The target was a UPF0102 family protein from Bacteroidia, SAMN05444380_105139; the sequence used may represent just one domain of it. The binder was a nanobody of 123 residues, numbered sequentially along its chain rather than by an antibody convention.

Target sequence: MAKHIDLGKKGEDKAAAYLLEKGYIIVARNYRYLHHEIDIIAWDHDELVIVEVRTRTSENHEHPRDTISTAKINSIIAATETYILEHELDCQTRFDVICWIPHENDDDWQMEHIVDAFRPTP

Starting nanobody: QVQLVESGGGLVQAGGSLRLSCAASGRTSPINTMAWFRQAPGKEREFVAAVIRKGRTKYADSVKGRFTISRDNAKNTVFLQMNSLKPEDTAVYYCAAGFGGLRFLGEEDFEYWGQGTQVTVSS

Modelled complex:
Amino acid sequence: MAKHIDLGKKGEDKAAAYLLEKGYIIVARNYRYLHHEIDIIAWDHDELVIVEVRTRTSENHEHPRDTISTAKINSIIAATETYILEHELDCQTRFDVICWIPHENDDDWQMEHIVDAFRPTP
Amino acid sequence: QVQLVESGGGLVQAGGSLRLSCAASGRTSPINTMAWFRQAPGKEREFVAAVIRKGRTKYADSVKGRFTISRDNAKNTVFLQMNSLKPEDTAVYYCAAGFGGLRFLGEEDFEYWGQGTQVTVSS
Repeated sequence: MAKHIDLGKKGEDKAAAYLLEKGYIIVARNYRYLHHEIDIIAWDHDELVIVEVRTRTSENHEHPRDTISTAKINSIIAATETYILEHELDCQTRFDVICWIPHENDDDWQMEHIVDAFRPTP
Repeated sequence: QVQLVESGGGLVQAGGSLRLSCAASGRTSPINTMAWFRQAPGKEREFVAAVIRKGRTKYADSVKGRFTISRDNAKNTVFLQMNSLKPEDTAVYYCAAGFGGLRFLGEEDFEYWGQGTQVTVSS
């Protein structure tokens, strides 16, 4: 019998495959610094792209928010700054969101790739 | 994809010098660290030296003062000047390239590897 499928993990795997097909070079997945987490870090040419992956599930159909919270945004930015410092990078950064809507057939999952979805602000 | 091609290996007398080169081609823009590793017969591959795009370097203790790593970012080429060579420097020297900085210099931290060039130092 099939076990429970972690749709969040499956969505992250599908996002990685999509990015590779689009020519990105993935350098990290599930990067953590303290309690902060980044799903995917990749290069799109000369830009370091930080990707947050979201997958809607049946339990989340009526979620009141569709946007990323300010707390999550700040968490992603903090982890990104640490990644850049640790690796001594001098690059432009871009923050993207990939959102999946799952279906029974893997090939029918709907995807939206929101390029430059948010930026660091004071 | 990135290809790394080493050159400059050979046979040299103890006390002599060699200069290794490694040229990177392909999608090289995300590469930050270029490094040299070496493997002597019957031993594990070990770190020798690394340089990042900004020019900072790191050396294994066994080669400090004798080896100098440098790079030409425009040509995506890294060099290893090896002076005062000793028989224990005899090894296959491998070029490696990775996305990270100088904090993480294990074999697992490098995405791309060359096929190696033999350096033999006779006594």

The site on the target had two parts. One was a hydrophobic patch formed by the strand residues I25, V27 and W43, bordered by D44, H45 and D46. The other was a largely acidic stretch running from E86 and H87 in a helix to E88, L89 and D90 in a loop.

Every structure and every effect on binding described here came from computation, not experiment. Each design was made from the best one so far, called the incumbent, and compared with it. The starting nanobody was the first incumbent.

## Design 1: R56→H

The first swap was R56→H in the binder's CDR2, where arginine formed a salt bridge with the target's E88. Predicted binding was about level with the incumbent's, and the swap was not kept. Histidine made a hydrogen bond to E88 instead, which suggested that a polar partner could serve this carboxylate about as well as a fully charged one.

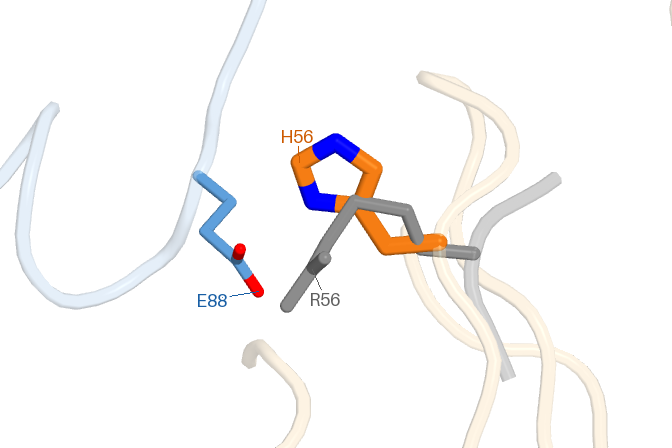
Close-up of R56→H beside E88, with the old side chain in gray, the new one in orange and the target's residues in blue. Only one of the repeated predictions is pictured each time, with dashes for its possible hydrogen bonds; only those that persist from model to model count as bonds in the text.

## Design 2: G101→D

G101→D put an acidic side chain into CDR3, where glycine only grazed the target's H87 and E88. The predicted affinity trailed the incumbent's by a wide margin. No reliable binding pose emerged, so the new contacts were unknown. Repulsion from the target's nearby glutamates may have contributed, but adding any side chain to a glycine can also crowd or reshape a loop.

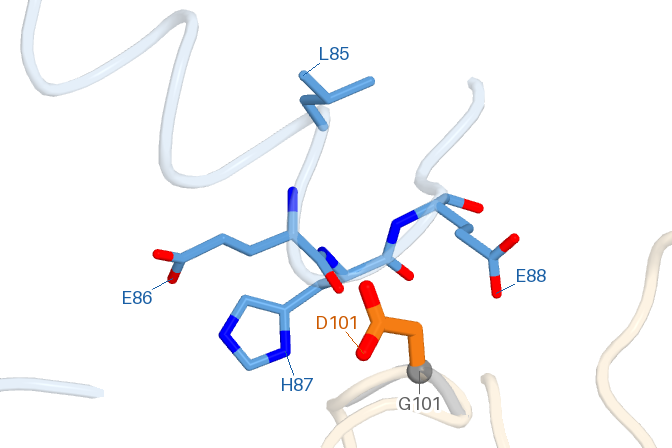
G101→D laid onto the earlier design's pose, near target residues L85, E86, H87 and E88.

## Design 3: G101→V and L102→K

This design combined G101→V with L102→K in CDR3. The glycine lay at the edge of the target's H87 and E88, and the leucine brushed E88. With both swaps in the sequence, predicted affinity was lower. The complex could not be modelled with confidence. Lysine might seem a natural partner for a glutamate, but its effect could not be separated from that of losing the glycine.

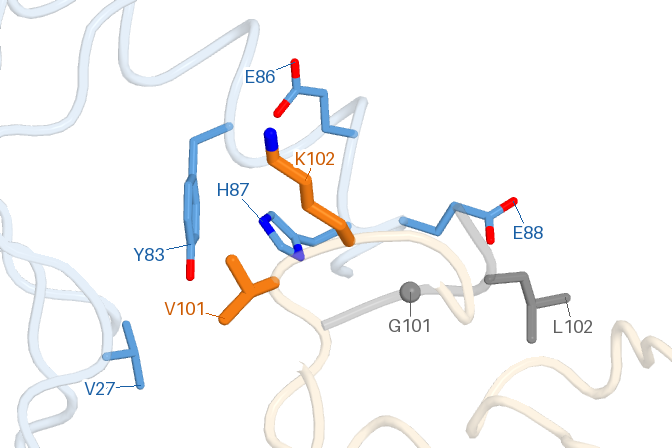
G101→V and L102→K laid onto the earlier design's pose, with target residues V27, Y83, E86, H87 and E88.

## Design 4: F99→M

F99→M replaced the CDR3 phenylalanine that rested against the target's I25 and V27. Following the swap, the complex showed impaired binding in the prediction, and its pose was uncertain. Methionine is hydrophobic too, but it is flexible and lacks a broad, flat face. The patch therefore seemed to need a particular shape as well as a nonpolar partner.

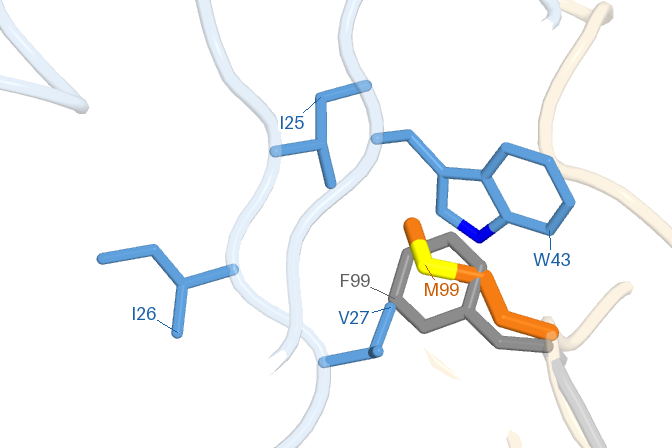
F99→M beside target residues I25, I26, V27 and W43.

## Design 5: G101→S

G101→S added a small polar side chain to the binder, at the glycine that skimmed the target's H87 and E88. Predicted binding fell far below the incumbent's, and no dependable pose was found. Serine is uncharged, so repulsion could not be the general explanation at this position. More likely, the loop needed either glycine's lack of a side chain or its unusual backbone freedom.

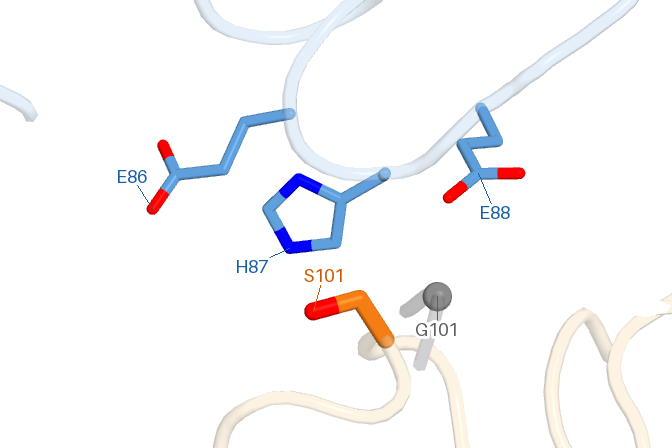
G101→S near target residues E86, H87 and E88.

## Design 6: F99→Y

F99→Y added a hydroxyl to the binder ring that lay against the target's I25 and V27. The predicted affinity exceeded the incumbent's, and this design took its place. Tyrosine packed against the same residues, preserving the aromatic face that methionine had lacked. No new hydrogen bond appeared, so the contacts did not explain its advantage over phenylalanine.

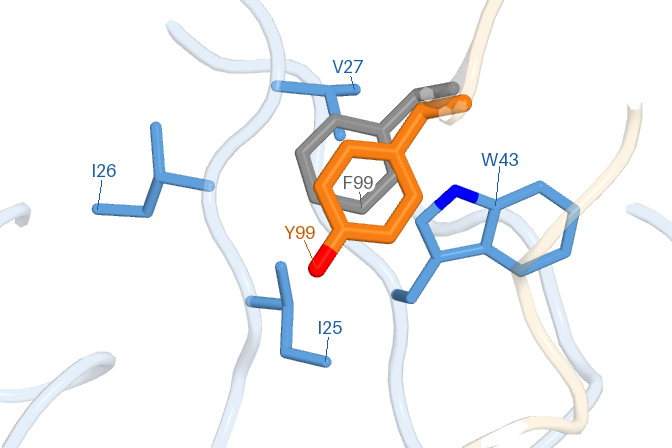
F99→Y beside target residues I25, I26, V27 and W43.

## Design 7: N32→Y

In CDR1, N32→Y replaced an asparagine that hydrogen-bonded to the backbone of the target's H87 and leaned on L89. Once tyrosine was in place, predicted affinity was much lower. The variant had no convincing pose. A hydrogen bond to backbone demands the right reach and angle, and a large ring probably could neither reproduce that geometry nor fit the amide's space.

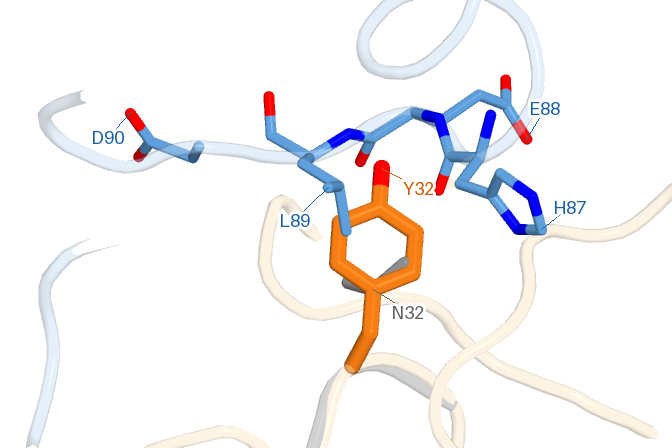
N32→Y laid onto the earlier design's pose, with target residues H87, E88, L89 and D90.

## Design 8: I52→H and Y99→N

I52→H changed a CDR2 residue packed against the target's E88, while Y99→N changed the CDR3 ring covering I25 and V27. Following these swaps, the modelled complex showed severely impaired binding and could not be positioned reliably. Both swaps traded nonpolar packing surface for more polar groups, so either or both could have been responsible.

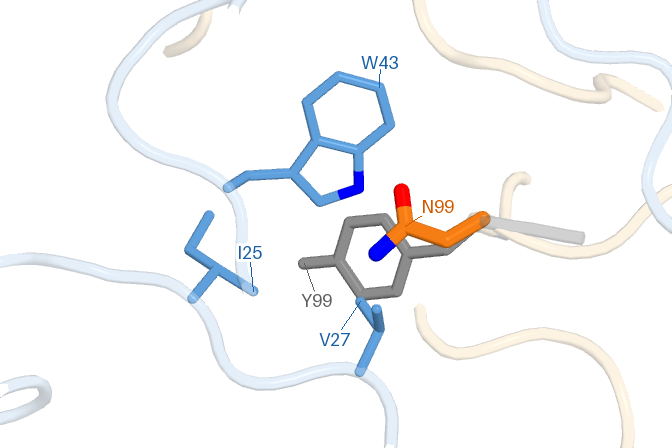
Y99→N laid onto the earlier design's pose, with target residues I25, V27 and W43.

## Design 9: R27→G

R27→G removed a CDR1 side chain that hydrogen-bonded to the backbone of the target's G23 and lay along I25. Predicted binding went up, and the design became the incumbent, now carrying R27→G and F99→Y.

Glycine made no lasting contact of its own, but the binder's S29 and Y99 both gained packing against the target's W43. Removing arginine may have let the loops settle better onto the hydrophobic patch. A residue with visible contacts was thus not necessarily helping the interface as a whole.

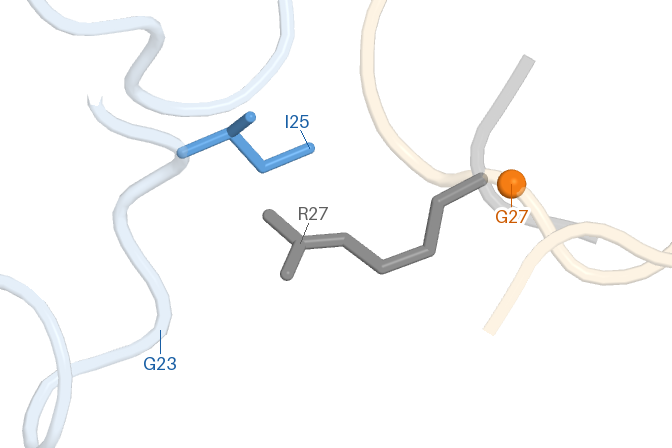
R27→G near target residues G23 and I25.

## Design 10: P30→W and G100→H

This design paired P30→W in CDR1 with G100→H in CDR3. The proline sat against the target's W43, and the glycine made only slight contact with H87. The predicted affinity lagged far behind the incumbent's, with no trustworthy pose. Both swaps added bulk close to the target, and one also removed proline's backbone constraint. Crowding or a change in loop shape was plausible, but neither swap could be singled out.

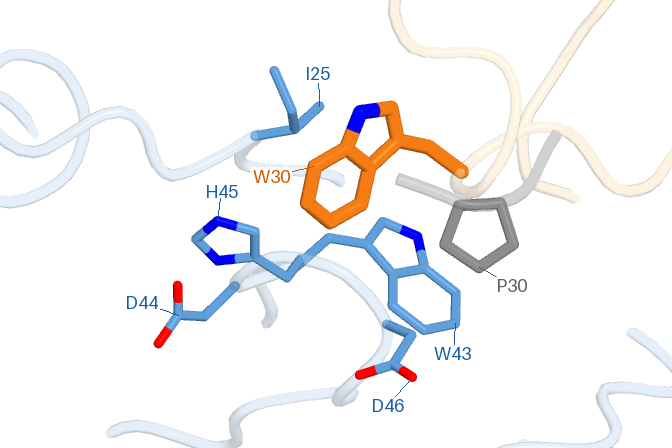
P30→W with target residues I25, W43, D44, H45 and D46.

## Design 11: R56→Q and F104→L

R56→Q replaced the binder's salt-bridge partner for the target's E88, and F104→L replaced a CDR3 ring packed against E86 and H87. With the pair in the sequence, predicted affinity was lower.

Glutamine hardly reached E88, and leucine held no persistent contact. The backbone of the binder's L102 gained a hydrogen bond to E88, which apparently did not compensate. Unlike histidine in design 1, glutamine left position 56 without a firm polar link, although the lost ring could equally have explained the decline.

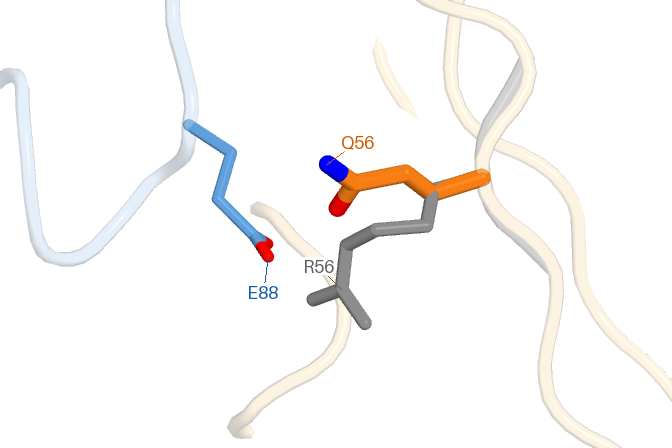
R56→Q beside the target's E88.

## Design 12: I52→T

I52→T altered the CDR2 isoleucine that packed against the target's E88. Following the swap, predicted binding was badly impaired and the pose was unresolved. Threonine is branched like isoleucine but smaller and more polar. Glutamate has a nonpolar stem beneath its charged tip, and isoleucine may have covered that stem or supported the neighbouring binder loops in a way threonine could not.

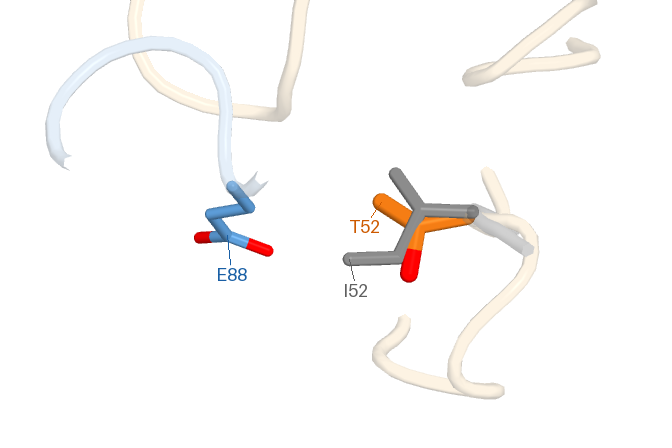
I52→T beside the target's E88.

## Design 13: Y99→R and G100→F

Y99→R and G100→F changed adjacent CDR3 residues. The tyrosine by then contacted the target's I25, V27 and W43, while the glycine just brushed H87. Predicted binding dropped sharply against the incumbent, and no credible pose was obtained. Arginine brought a charge to a hydrophobic patch, and phenylalanine added bulk beside it. Either could have been disruptive, and a ring one position along did not rescue the design.

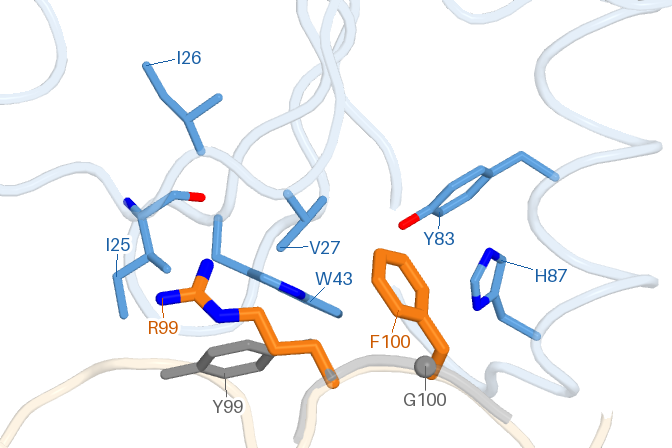
Y99→R and G100→F laid onto the earlier design's pose, with target residues including I25, V27, W43, Y83 and H87.

## Design 14: G101→Y

G101→Y placed a ring at a binder glycine whose backbone, in this incumbent, hydrogen-bonded to the target's H87. The predicted affinity fell well short of the incumbent's. The variant's placement was too uncertain to read contacts from. As with the smaller replacements, a side chain here probably interfered with the shape or close approach of the loop.

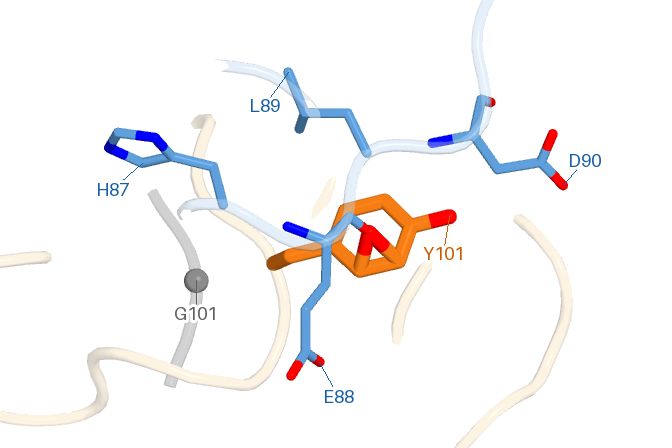
G101→Y with target residues H87, E88, L89 and D90.

## Design 15: P30→L

P30→L exchanged the CDR1 proline resting on the target's W43 for another nonpolar residue. Once leucine was in the sequence, predicted affinity was far lower, and no pose stood out as reliable. This time the loss could be assigned to position 30 alone. Proline packs well against aromatic rings and stiffens a loop, and hydrophobicity by itself seemed unable to replace those properties.

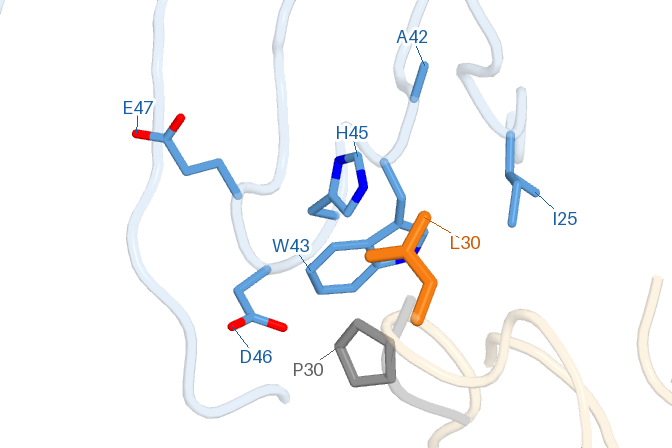
P30→L laid onto the earlier design's pose, with target residues including I25, W43, H45 and D46.

## Design 16: G100→S and R103→K

G100→S and R103→K were both modest changes in CDR3. In the incumbent, the glycine only grazed the target's H87, and the arginine only grazed E86. Following the swaps, the complex showed improved binding in the prediction. It became the new incumbent, adding both to R27→G and F99→Y.

Serine and lysine touched the same target residues just as lightly, so the contacts offered no explanation, and neither swap could be credited alone. Position 100 could nevertheless accept a small side chain in this pairing, and position 103 kept its positive charge near the acidic stretch.

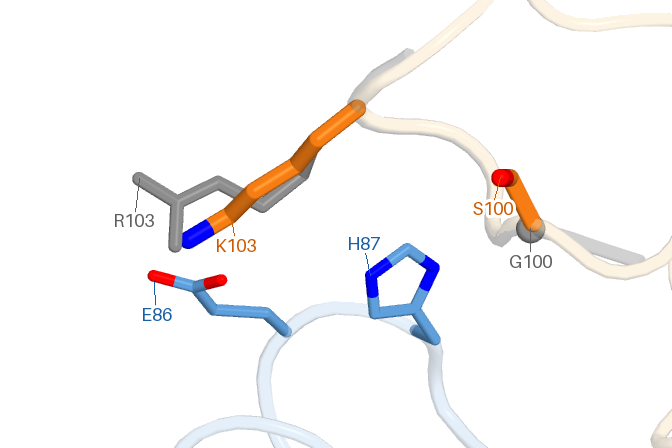
G100→S and R103→K near target residues E86 and H87.

## Design 17: G27→Y

G27→Y restored a large side chain at a CDR1 position that had no stable contact with the target. Predicted binding was essentially flat, and the incumbent stayed. Tyrosine also remained clear of the target, although the binder's P30 gained packing against D46. Since glycine and tyrosine performed alike, the gain in design 9 probably came from losing arginine rather than from smallness or flexibility.

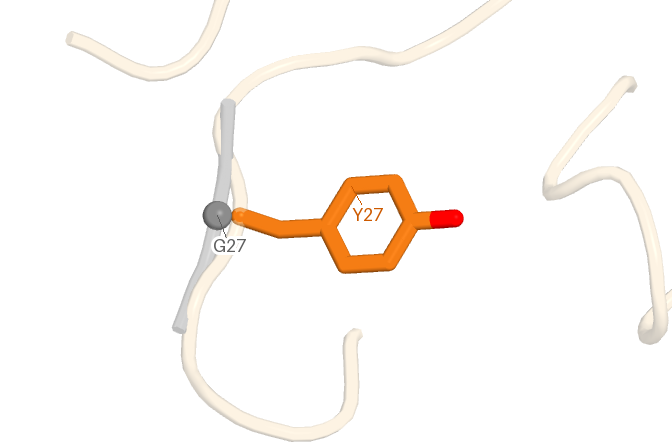
G27→Y, with no target residue close enough to be drawn.

## Design 18: G101→T

G101→T put a small, branched side chain on the binder glycine whose backbone hydrogen-bonded to the target's H87. The predicted affinity was far below the incumbent's, and the swap was discarded.

Threonine packed against H87 in place of the hydrogen bond, and the binder's P30 picked up contact with D46. However, F104 lost its packing on the target's E86 and H87, and K54 lost its contact with D90. The added side chain appeared to shift the binder off the acidic stretch, a possible explanation for the other losses at position 101 as well.

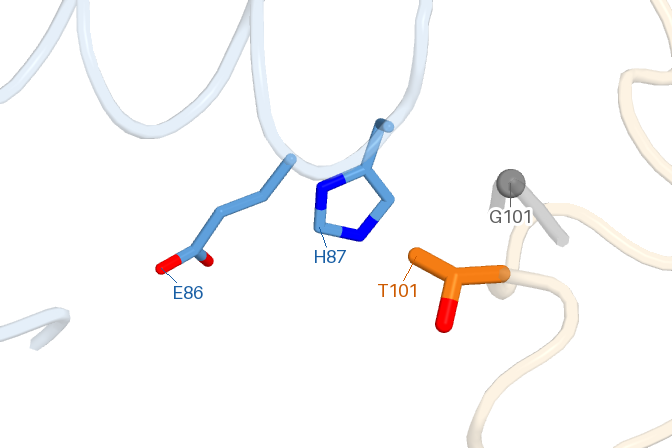
G101→T beside target residues E86 and H87.

## The final design and the target's preferences

The best design overall was design 16, carrying R27→G, F99→Y, G100→S and R103→K. It was predicted to bind far better than the starting nanobody, and its modelled interface was of moderate confidence.

Final nanobody: QVQLVESGGGLVQAGGSLRLSCAASGGTSPINTMAWFRQAPGKEREFVAAVIRKGRTKYADSVKGRFTISRDNAKNTVFLQMNSLKPEDTAVYYCAAGYSGLKFLGEEDFEYWGQGTQVTVSS

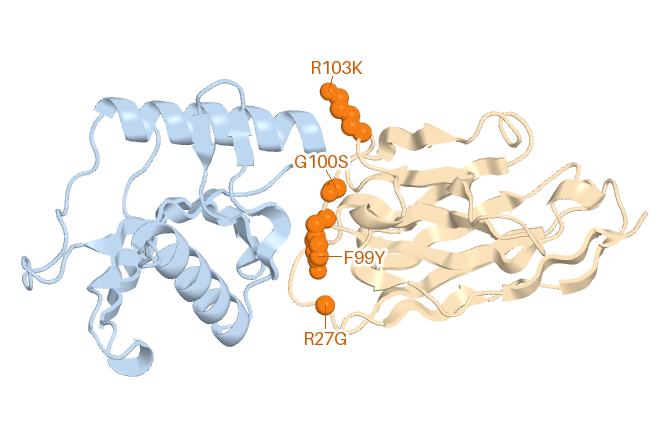
The whole final complex, with the target in pale blue, the binder in pale orange and the side chains that differ from the start as orange spheres.

On the hydrophobic patch, the predictions favored an aromatic residue at binder position 99, with tyrosine the best tried, covering the target's I25, V27 and W43. They also favored proline at 30 against W43. The binder's S29, which was never varied, packed on W43 and hydrogen-bonded to the backbone of H45. Position 27 did better with glycine or tyrosine than with arginine, though neither held a contact with the target.

Along the acidic stretch, the predictions favored keeping the binder's G101 and N32, both hydrogen-bonded to the target's H87, with N32 also resting on L89. They favored isoleucine at 52 against E88, and arginine or histidine at 56 to bond with that same glutamate. The binder's K54 lay against E88 and D90, and its F104 against E86 and H87, but the first was untested and the second was changed only in a pair. Serine at 100 and lysine at 103 were supported only together.

The predictions argued against every side chain tried at 101, against replacing P30, N32 or I52 with the residues tested, and against giving up the ring at 99. Large residues at 100 were also suspect, though they appeared only alongside other swaps.